Antibody Fv designs against a MafI family immunity protein

The target, a MafI family immunity protein from Enterobacteriaceae: MDIKYKEIEAKLFELIDMLKTCFTQTELDEVIEFIKYNEYGLALDTVIDIIIEEDKKINNDILNMMIKLSNIMNLDSESLNKKMIAYIL

The starting Fv: VH: EVQLQQSGAELVRPGASVKLSCTASGFTFTKYYFHWVKQRPEQGLEWIGRILIQAGIIRYAPKFQDKATITADTSSNTAYLQLSSLTSEDTAVYYCTRSRFSRRTRLEYWGQGTTLTVSS VL: DIQMTQTTSSLSASLGDRVTISCRASQDISSYINWYQQKPDGTVKLLIYYAKKLHSGVPSRFSGSGSGTDYSLTISNLEQEDIATYFCQQDSYIPSTFGGGTKLEIK

Backbone model:
């Protein structure tokens, strides 16, 4: 198993732990399901979708972890940041 | 411009199998959930299951787990529903639908429906 | 599975009327309810999602309301094109489930 994937998975579970303050367990379980399928990009996208659809308010620590994950996975961090601005406490 | 074009009506005998198709255009096929919905006049609408094409993740309603097989072919942008061991209870209109890849089953686009008739 | 009940199976109204279609869930679905219109030719469209949010391109005469287990769809200023069957659907739990439908006819 690639060490990079282990780092991504660990940070995703760290993000999940941070999200326990505003996500329901059902919401977290859907994110975890994508992790189980090694779909780490879709797991992060699911977090984004839940924030937008449920109008969650997140702190800067959560946003910073999401951006860090996006960068490690070579995803569009600028687009992520733009989408999340309206949801920051 | 989003289109879901379903295959034509089918007349089949009990005990046979059938494979219904749904060809997508106007969007990136792999980034969405595709769902199948069964409609009988007296039973209303029933959600059969969904596929997330990018991940190959398939989920069925328990009622359909031994009846339905959902697949997709990314080279032809086509989702499929296979129904096995057909009975008269399988006579229905079957809809292909699309939702965002989200945990919600918000069926934003629908195909035209395919009529399946199971008759001896 | 969550049972969705539309107790009115058909209803008849006049052009310009205000009609309300009810839907009850067998347990709390936290406003995760969608409404669909099925025209006589079989065409299906999403109208309302998350109990009250209007889907893109849907006329503002459609509105949703309710919470908990009790929800409704209201059509104001009824038009000829509103002849259809209306279905509610919960998307809080898997499998997603539908109400039995309410057929709307215009006198």
């Amino acid at each position: 198993m690639d060490i990079k994937y282990k780092e991504i998975e660990a940070k995703l579970f760290e993000l999940i732990d941070m999200l326990k303050t505003c996500f329901t367990q059902t919401e977290l379980d859907e994110v975890i399901e994508f992790i189980k399928y090694n779909e780490y990009g879709l797991a992060l996208d699911t977090v984004i979708d839940i924030i937008i659809e449920e109008d969650k308010k997140i702190n800067n620590d959560i946003l910073n972890m999401m951006i860090k994950l996006s960068n490690i996975m070579n995803l569009d961090s600028e687009s992520l940041n733009k989408k999340m601005i309206a949801y920051i406490l | 411009e989003v289109q879901l074009q379903q295959s034509g009506a089918e007349l089949v005998r009990p005990g046979a199998s059938v494979k219904l198709s749904c060809t997508a255009s106007g969007f990136t096929f792999t980034k969405y959930y595709f769902h199948w919905v069964k409609q009988r006049p007296e039973q209303g609408l029933e959600w059969i299951g969904r596929i997330l094409i990018q991940a190959g993740i398939i989920r069925y309603a328990p009622k359909f787990q031994d009846k339905a097989t959902i697949t997709a072919d990314t080279s032809s942008n086509t989702a499929y529903l296979q129904l096995s061991s057909l009975t008269s209870e399988d006579t229905a209109v079957y809809y292909c639908t699309r939702s965002r890849f989200s945990r919600r089953t918000r069926l934003e686009y629908w195909g035209q429906g395919t009529t399946l008739t199971v008759s001896s | 599975d969550i049972q969705m009940t539309q107790t009115t199976s058909s209803l008849s109204a006049s052009l310009g009327d205000r009609v309300t279609i009810s839907c009850r869930a067998s347990q709390d679905i936290s406003s995760y309810i969608n409404w669909y219109q099925q025209k006589p030719d079989g065409t299906v469209k999403l109208l309302i999602y998350y109990a009250k949010k209007l889907h893109s391109g849907v006329p503002s005469r459609f509105s949703g309301s309710g919470s908990g287990t009790d929800y409704s769809l209201t059509i104001s200023n009824l038009e000829q094109e509103d002849i259809a069957t209306y279905f509610c659907q919960q998307d809080s739990y898997i499998p997603s489930t539908f109400g039995g439908g309410t057929k709307l006819e215009i006198k």

The site was mostly helical and strongly acidic. It comprised E27, E30, E33, E39, D45, D49, E53 and E54, the hydrophobic or aromatic F34, Y37, L42 and I50, and the polar T24, T26 and T46. Antibody residues are marked VH or VL, and unmarked residues belong to the target. Numbering is sequential along each chain and follows no antibody scheme.

All structures and binding outcomes here were predicted, and none was measured. Each candidate was built on the current lead and compared with it. The first lead was the starting Fv, which could not be placed reliably on the target.

Candidate 1. VH F101E/VL I94R decreased predicted affinity. The replacements put an acid in CDR-H3 and a base in CDR-L3. Neither the lead nor the candidate had a dependable binding mode, so contacts could not explain the loss, and the replacements could not be judged separately.

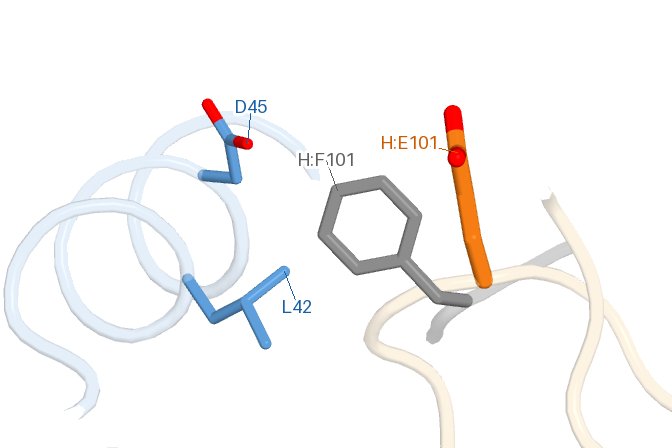
VH F101E near L42 and D45, with the old side chain in gray, the new one in orange and target residues in blue. These views use one predicted model apiece and draw its polar contacts as dashes; only those that persist from model to model count as bonds in the text.

Candidate 2. VH T105N left predicted affinity essentially unchanged. Exchanging one small polar side chain for another in CDR-H3 left the Fv's placement unresolved, and the threonine stayed.

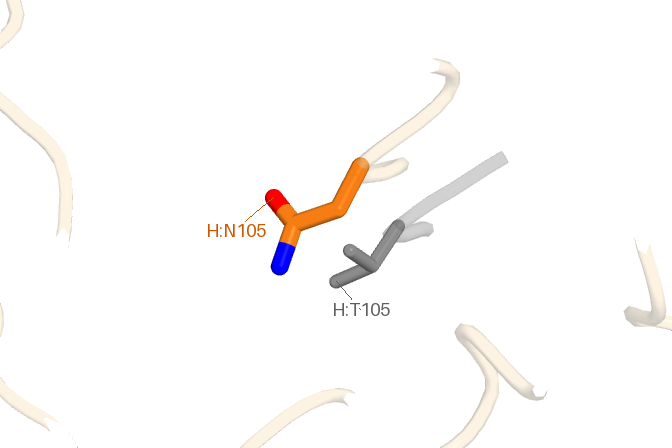
VH T105N, with no target residue near enough to show.

Candidate 3. With VH S102K, predicted affinity decreased. A lysine in CDR-H3 might have suited an acidic surface, but the complex remained poorly defined, with no reliable contacts to account for the result.

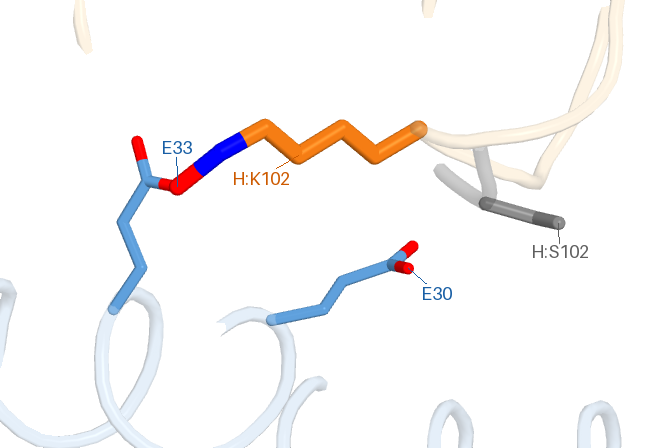
VH S102K near E30 and E33, with the old binder overlaid on the new pose.

Candidate 4. VH R104A increased predicted affinity greatly and became the current lead. The Fv now settled into a defined position, although the new CDR-H3 alanine only grazed E30. The gain probably came from removing a long side chain that had kept the loop from seating against the target.

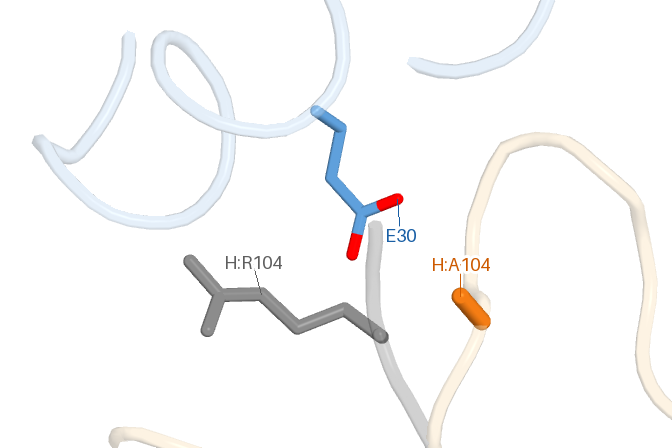
VH R104A beside E30, with the old binder overlaid on the new pose.

Candidate 5. Predicted affinity decreased sharply with VH Y33S/I57R. In the lead, VH Y33 in CDR-H1 had brushed F34, and VH I57 in CDR-H2 had rested against F34 and Y37. The candidate had no reliable placement. Losing nonpolar cover over these aromatic rings was a plausible cause, though neither replacement was tested alone.

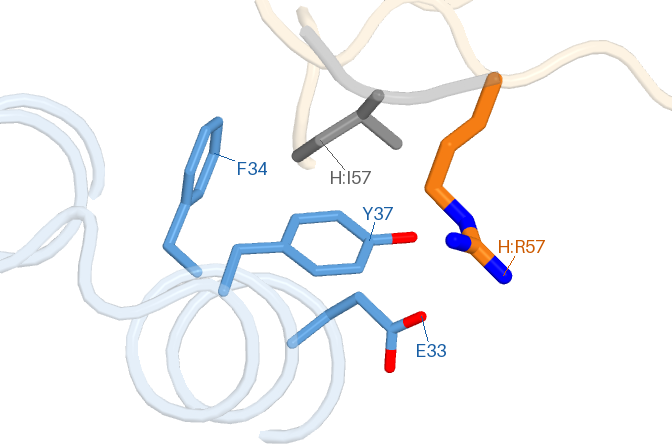
VH I57R with E33, F34 and Y37.

Candidate 6. VH S102Y decreased predicted affinity. The serine had fitted against T46 and D49, hydrogen bonding to D49. The tyrosine instead lay against E30, I50 and E53 and hydrogen bonded to E54. Next door, VH R103 gained a backbone hydrogen bond to E30 but lost its packing on I50 and E54 and its salt bridge to E54. Together with the lysine result, this suggested that the position needed a small residue.

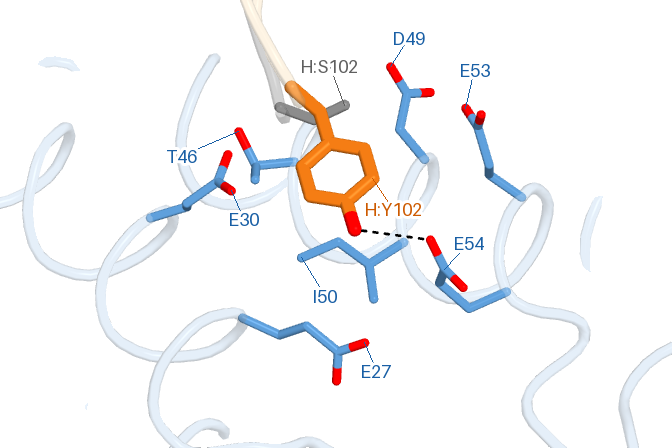
VH S102Y among E30, T46, D49, I50, E53 and E54.

Candidate 7. VH R103N also brought a decrease in predicted affinity. The CDR-H3 arginine had lain along I50 and E54 and formed a salt bridge with E54. With the shorter, neutral asparagine, the binding mode became uncertain, suggesting that the arginine's reach and charge helped anchor the loop.

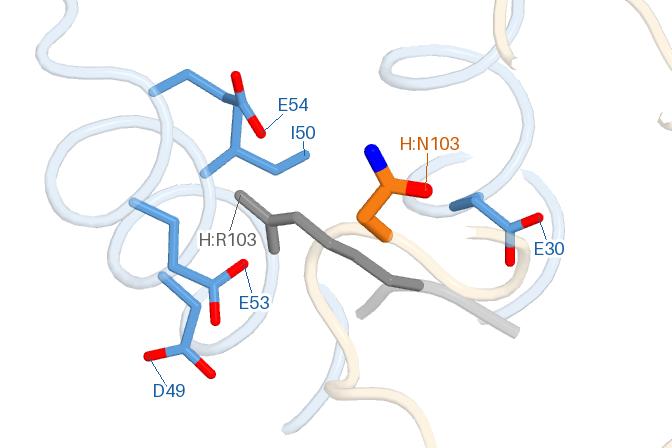
VH R103N near I50, E53 and E54.

Candidate 8. VL Y32L made no appreciable difference to predicted affinity. The CDR-L1 tyrosine had hydrogen bonded to T24 and leaned on T26, whereas leucine made only a glancing contact with T26. Those interactions apparently contributed little, and the current lead kept its tyrosine.

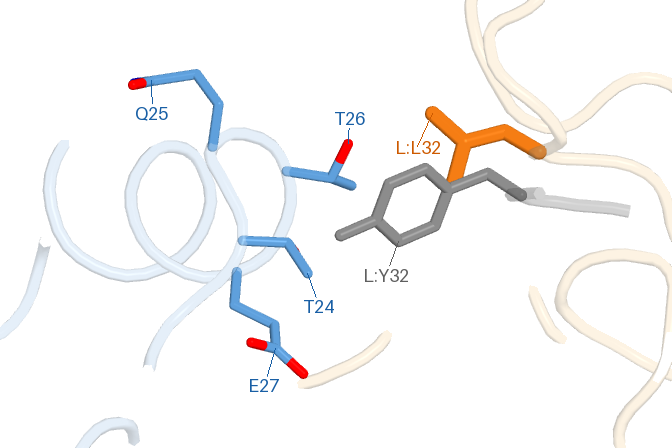
VL Y32L beside T24 and T26.

Candidate 9. VL I94R, this time alone, increased predicted affinity and was carried forward. The CDR-L3 isoleucine had made no consistent contact, while arginine formed salt bridges with E30 and E33. These glutamates sat about a helical turn apart, a good spacing for one guanidinium group to engage both. The same replacement had appeared in candidate 1, but alongside VH F101E and on an Fv with no settled placement.

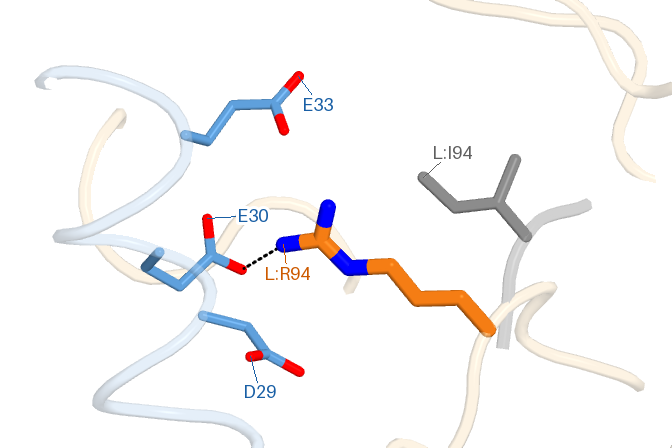
VL I94R with D29, E30 and E33.

Candidate 10. Predicted affinity decreased with VH F101Q/VL Y32E. The phenylalanine had nestled among F34, L42, D45, T46 and D49. Glutamine kept the packing on F34 only and hydrogen bonded to D49, which VH S102 no longer contacted. VL E32 retained the tyrosine's interactions with T24 and added a hydrogen bond to T26. Lost packing seemed the likelier cause, but this pair could not establish it.

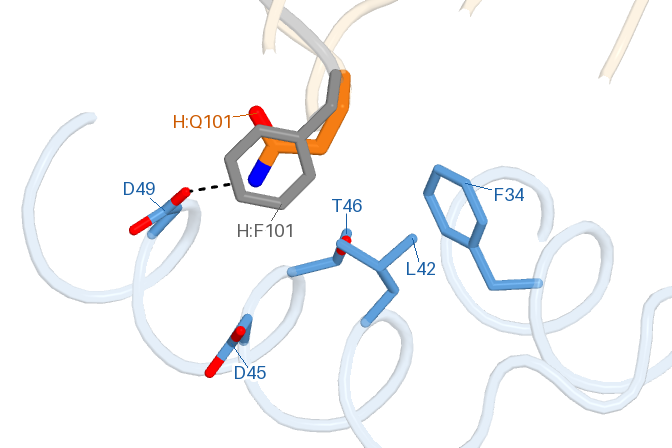
VH F101Q with F34, L42, D45, T46 and D49.

Candidate 11. The reversion VH A104R caused a large decrease in predicted affinity. The alanine's backbone had been hydrogen bonding to E30, and with arginine restored the Fv again had no clear position. This supported the inference that the loop approached too closely here to accommodate a long side chain, even a positive one.

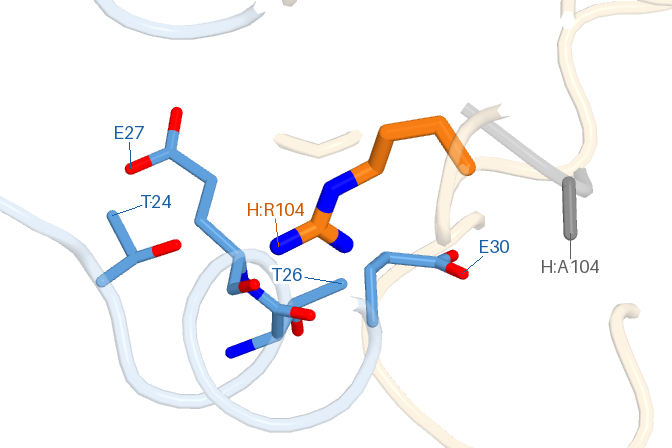
VH A104R near T26, E27 and E30, with the variant overlaid on the earlier design's pose.

Candidate 12. VH F101Q by itself decreased predicted affinity. The ring's broad contact again shrank to packing on F34 and a hydrogen bond to D49. VH R100 lost its salt bridge with D49, and VH S102 moved from T46 and D49 to hydrogen bond with E53. The phenylalanine thus appeared both to fill a partly nonpolar hollow and to position its neighbours.

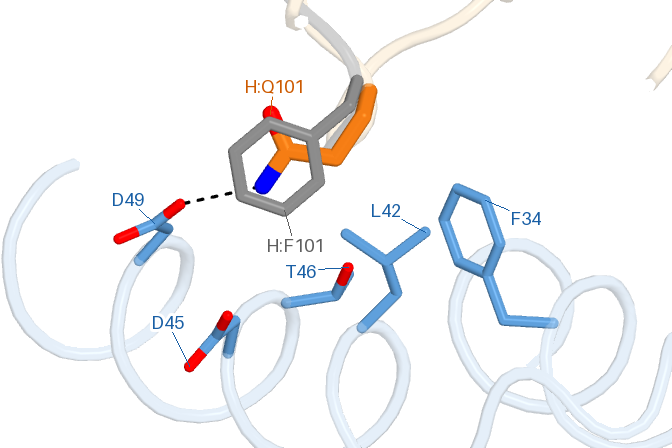
VH F101Q amid F34, L42, D45, T46 and D49.

Candidate 13. VL S96P led to a decrease in predicted affinity. Neither residue at this CDR-L3 position made lasting contact with the target. VH E108 was no longer close to the like-charged E53, which should if anything have helped, so the contacts did not explain the result. Proline may have constrained the loop unfavorably.

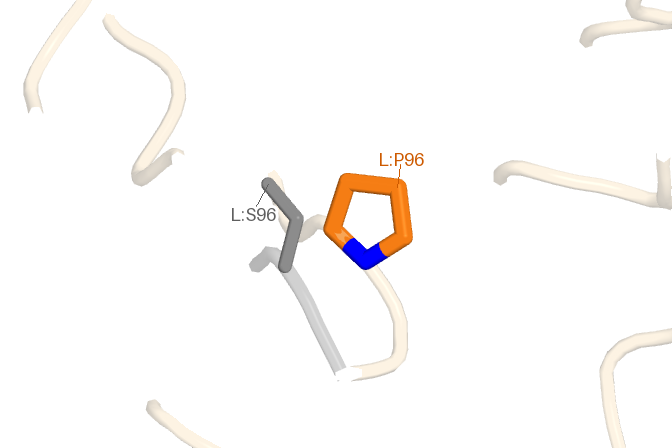
VL S96P, with no target residue within range.

Candidate 14. VH R59K/VL Y93R increased predicted affinity, and both replacements entered the current lead. In CDR-H2, lysine preserved the arginine's salt bridge with E33 but gave up its hydrogen bond and packing with Y37. In CDR-L3, the tyrosine had skimmed T26, and arginine found no stable partner. The contacts offered no explanation. Added positive charge near an acidic target may have helped, but neither replacement could be credited individually.

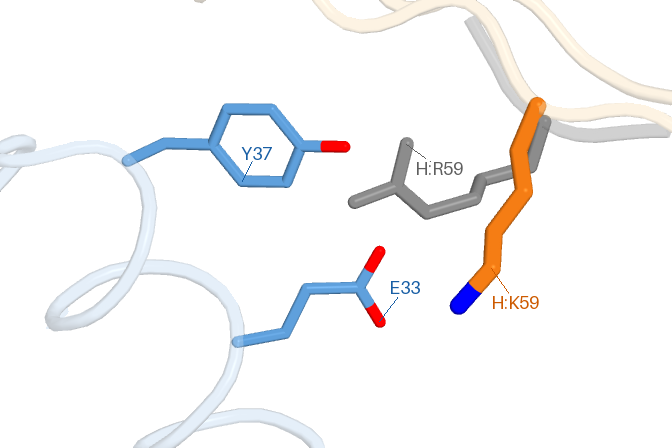
VH R59K beside E33 and Y37.

Candidate 15. VL D91Y decreased predicted affinity despite removing a negative charge. The CDR-L3 aspartate had hydrogen bonded to T26 through its backbone, whereas tyrosine packed against T26. In CDR-H3, VH R100 and VH F101 both lost contact with D49, and VH R103 shifted its packing from E27 to I50. The larger ring seemed to have disturbed the seating of that loop.

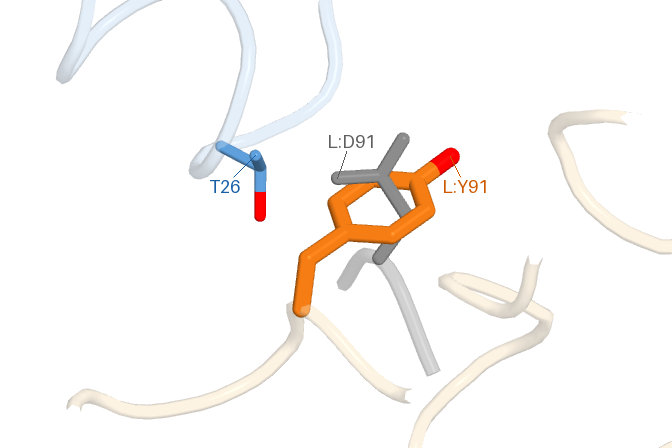
VL D91Y next to T26.

Candidate 16. Repeated on the updated lead, VH F101Q again decreased predicted affinity. Glutamine touched F34 and hydrogen bonded to D49 without replacing the ring's wider packing. VH S102 left T46 and bonded to E53, and the salt bridges from VH R100 to D49 and from VH K59 to E33 disappeared.

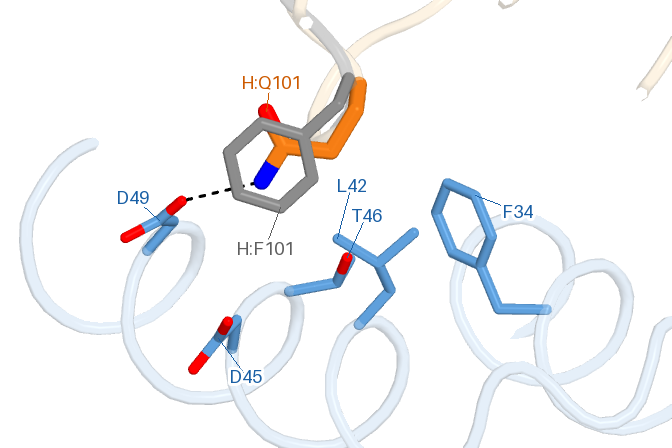
VH F101Q surrounded by F34, L42, D45, T46 and D49.

Candidate 17. VH L52F/F101Q decreased predicted affinity steeply. The new CDR-H2 phenylalanine packed against F34, as leucine had. Glutamine also touched F34, now hydrogen bonding to T46 and the L42 backbone, while VH R100 and VH S102 lost their bonds to D49. Because the drop exceeded that of candidate 16, VH L52F appeared to add a cost in this setting, perhaps through crowding around F34.

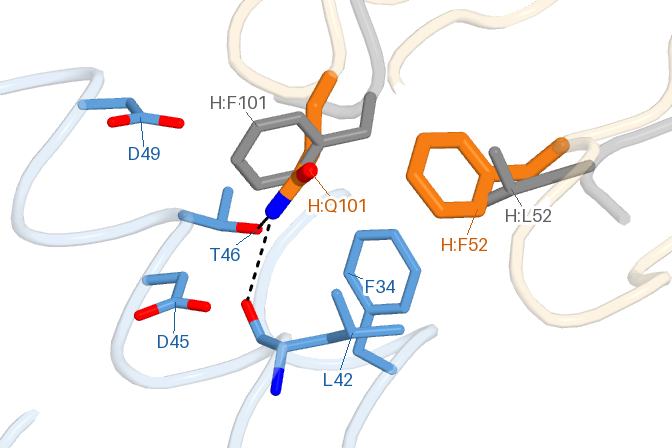
VH L52F/F101Q with F34, L42, D45, T46 and D49.

Candidate 18. With VL R94Y, predicted affinity decreased. The salt bridges to E30 and E33 vanished, and tyrosine, like the original isoleucine, made no persistent contact. Positive charge, more than size, seemed to be what counted here.

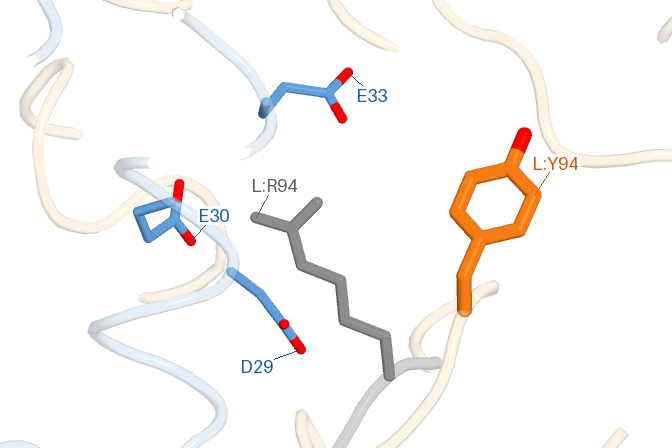
VL R94Y near D29, E30 and E33.

The best design was candidate 14, carrying VH R59K/R104A and VL Y93R/I94R. Its predicted affinity was far above that of the start, and its interface was modelled with confidence.

The final Fv: VH: EVQLQQSGAELVRPGASVKLSCTASGFTFTKYYFHWVKQRPEQGLEWIGRILIQAGIIKYAPKFQDKATITADTSSNTAYLQLSSLTSEDTAVYYCTRSRFSRATRLEYWGQGTTLTVSS VL: DIQMTQTTSSLSASLGDRVTISCRASQDISSYINWYQQKPDGTVKLLIYYAKKLHSGVPSRFSGSGSGTDYSLTISNLEQEDIATYFCQQDSRRPSTFGGGTKLEIK

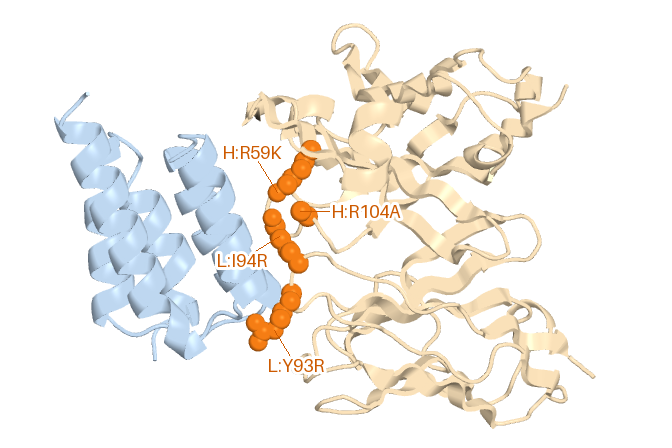
The final complex, with the target in pale blue, the binder in pale orange and the side chains changed from the start as orange spheres.

The predictions favored a nonpolar centre surrounded by well-placed positive charges. The centre needed the aromatic ring of VH F101 among F34, L42, D45, T46 and D49, accompanied by aliphatic VH L52 and VH I57 against F34. Around it, VH R103 paired with E27, E53 and E54, and VL R94 with E30 and E33. Neutral residues at either position were predicted to bind less well. Further modelled salt bridges joined VH R50 and VH K59 to E33, VH R100 to D49 and E53, VH R106 to E53 and E54, and VL K53 to E54.

Small side chains were favored at VH 102, where serine bonded to D49, and above all at VH 104, where the alanine backbone met E30. The predictions argued against long or bulky residues at those positions, even basic ones, and against glutamine at VH 101, tyrosine at VL 91 and proline at VL 96.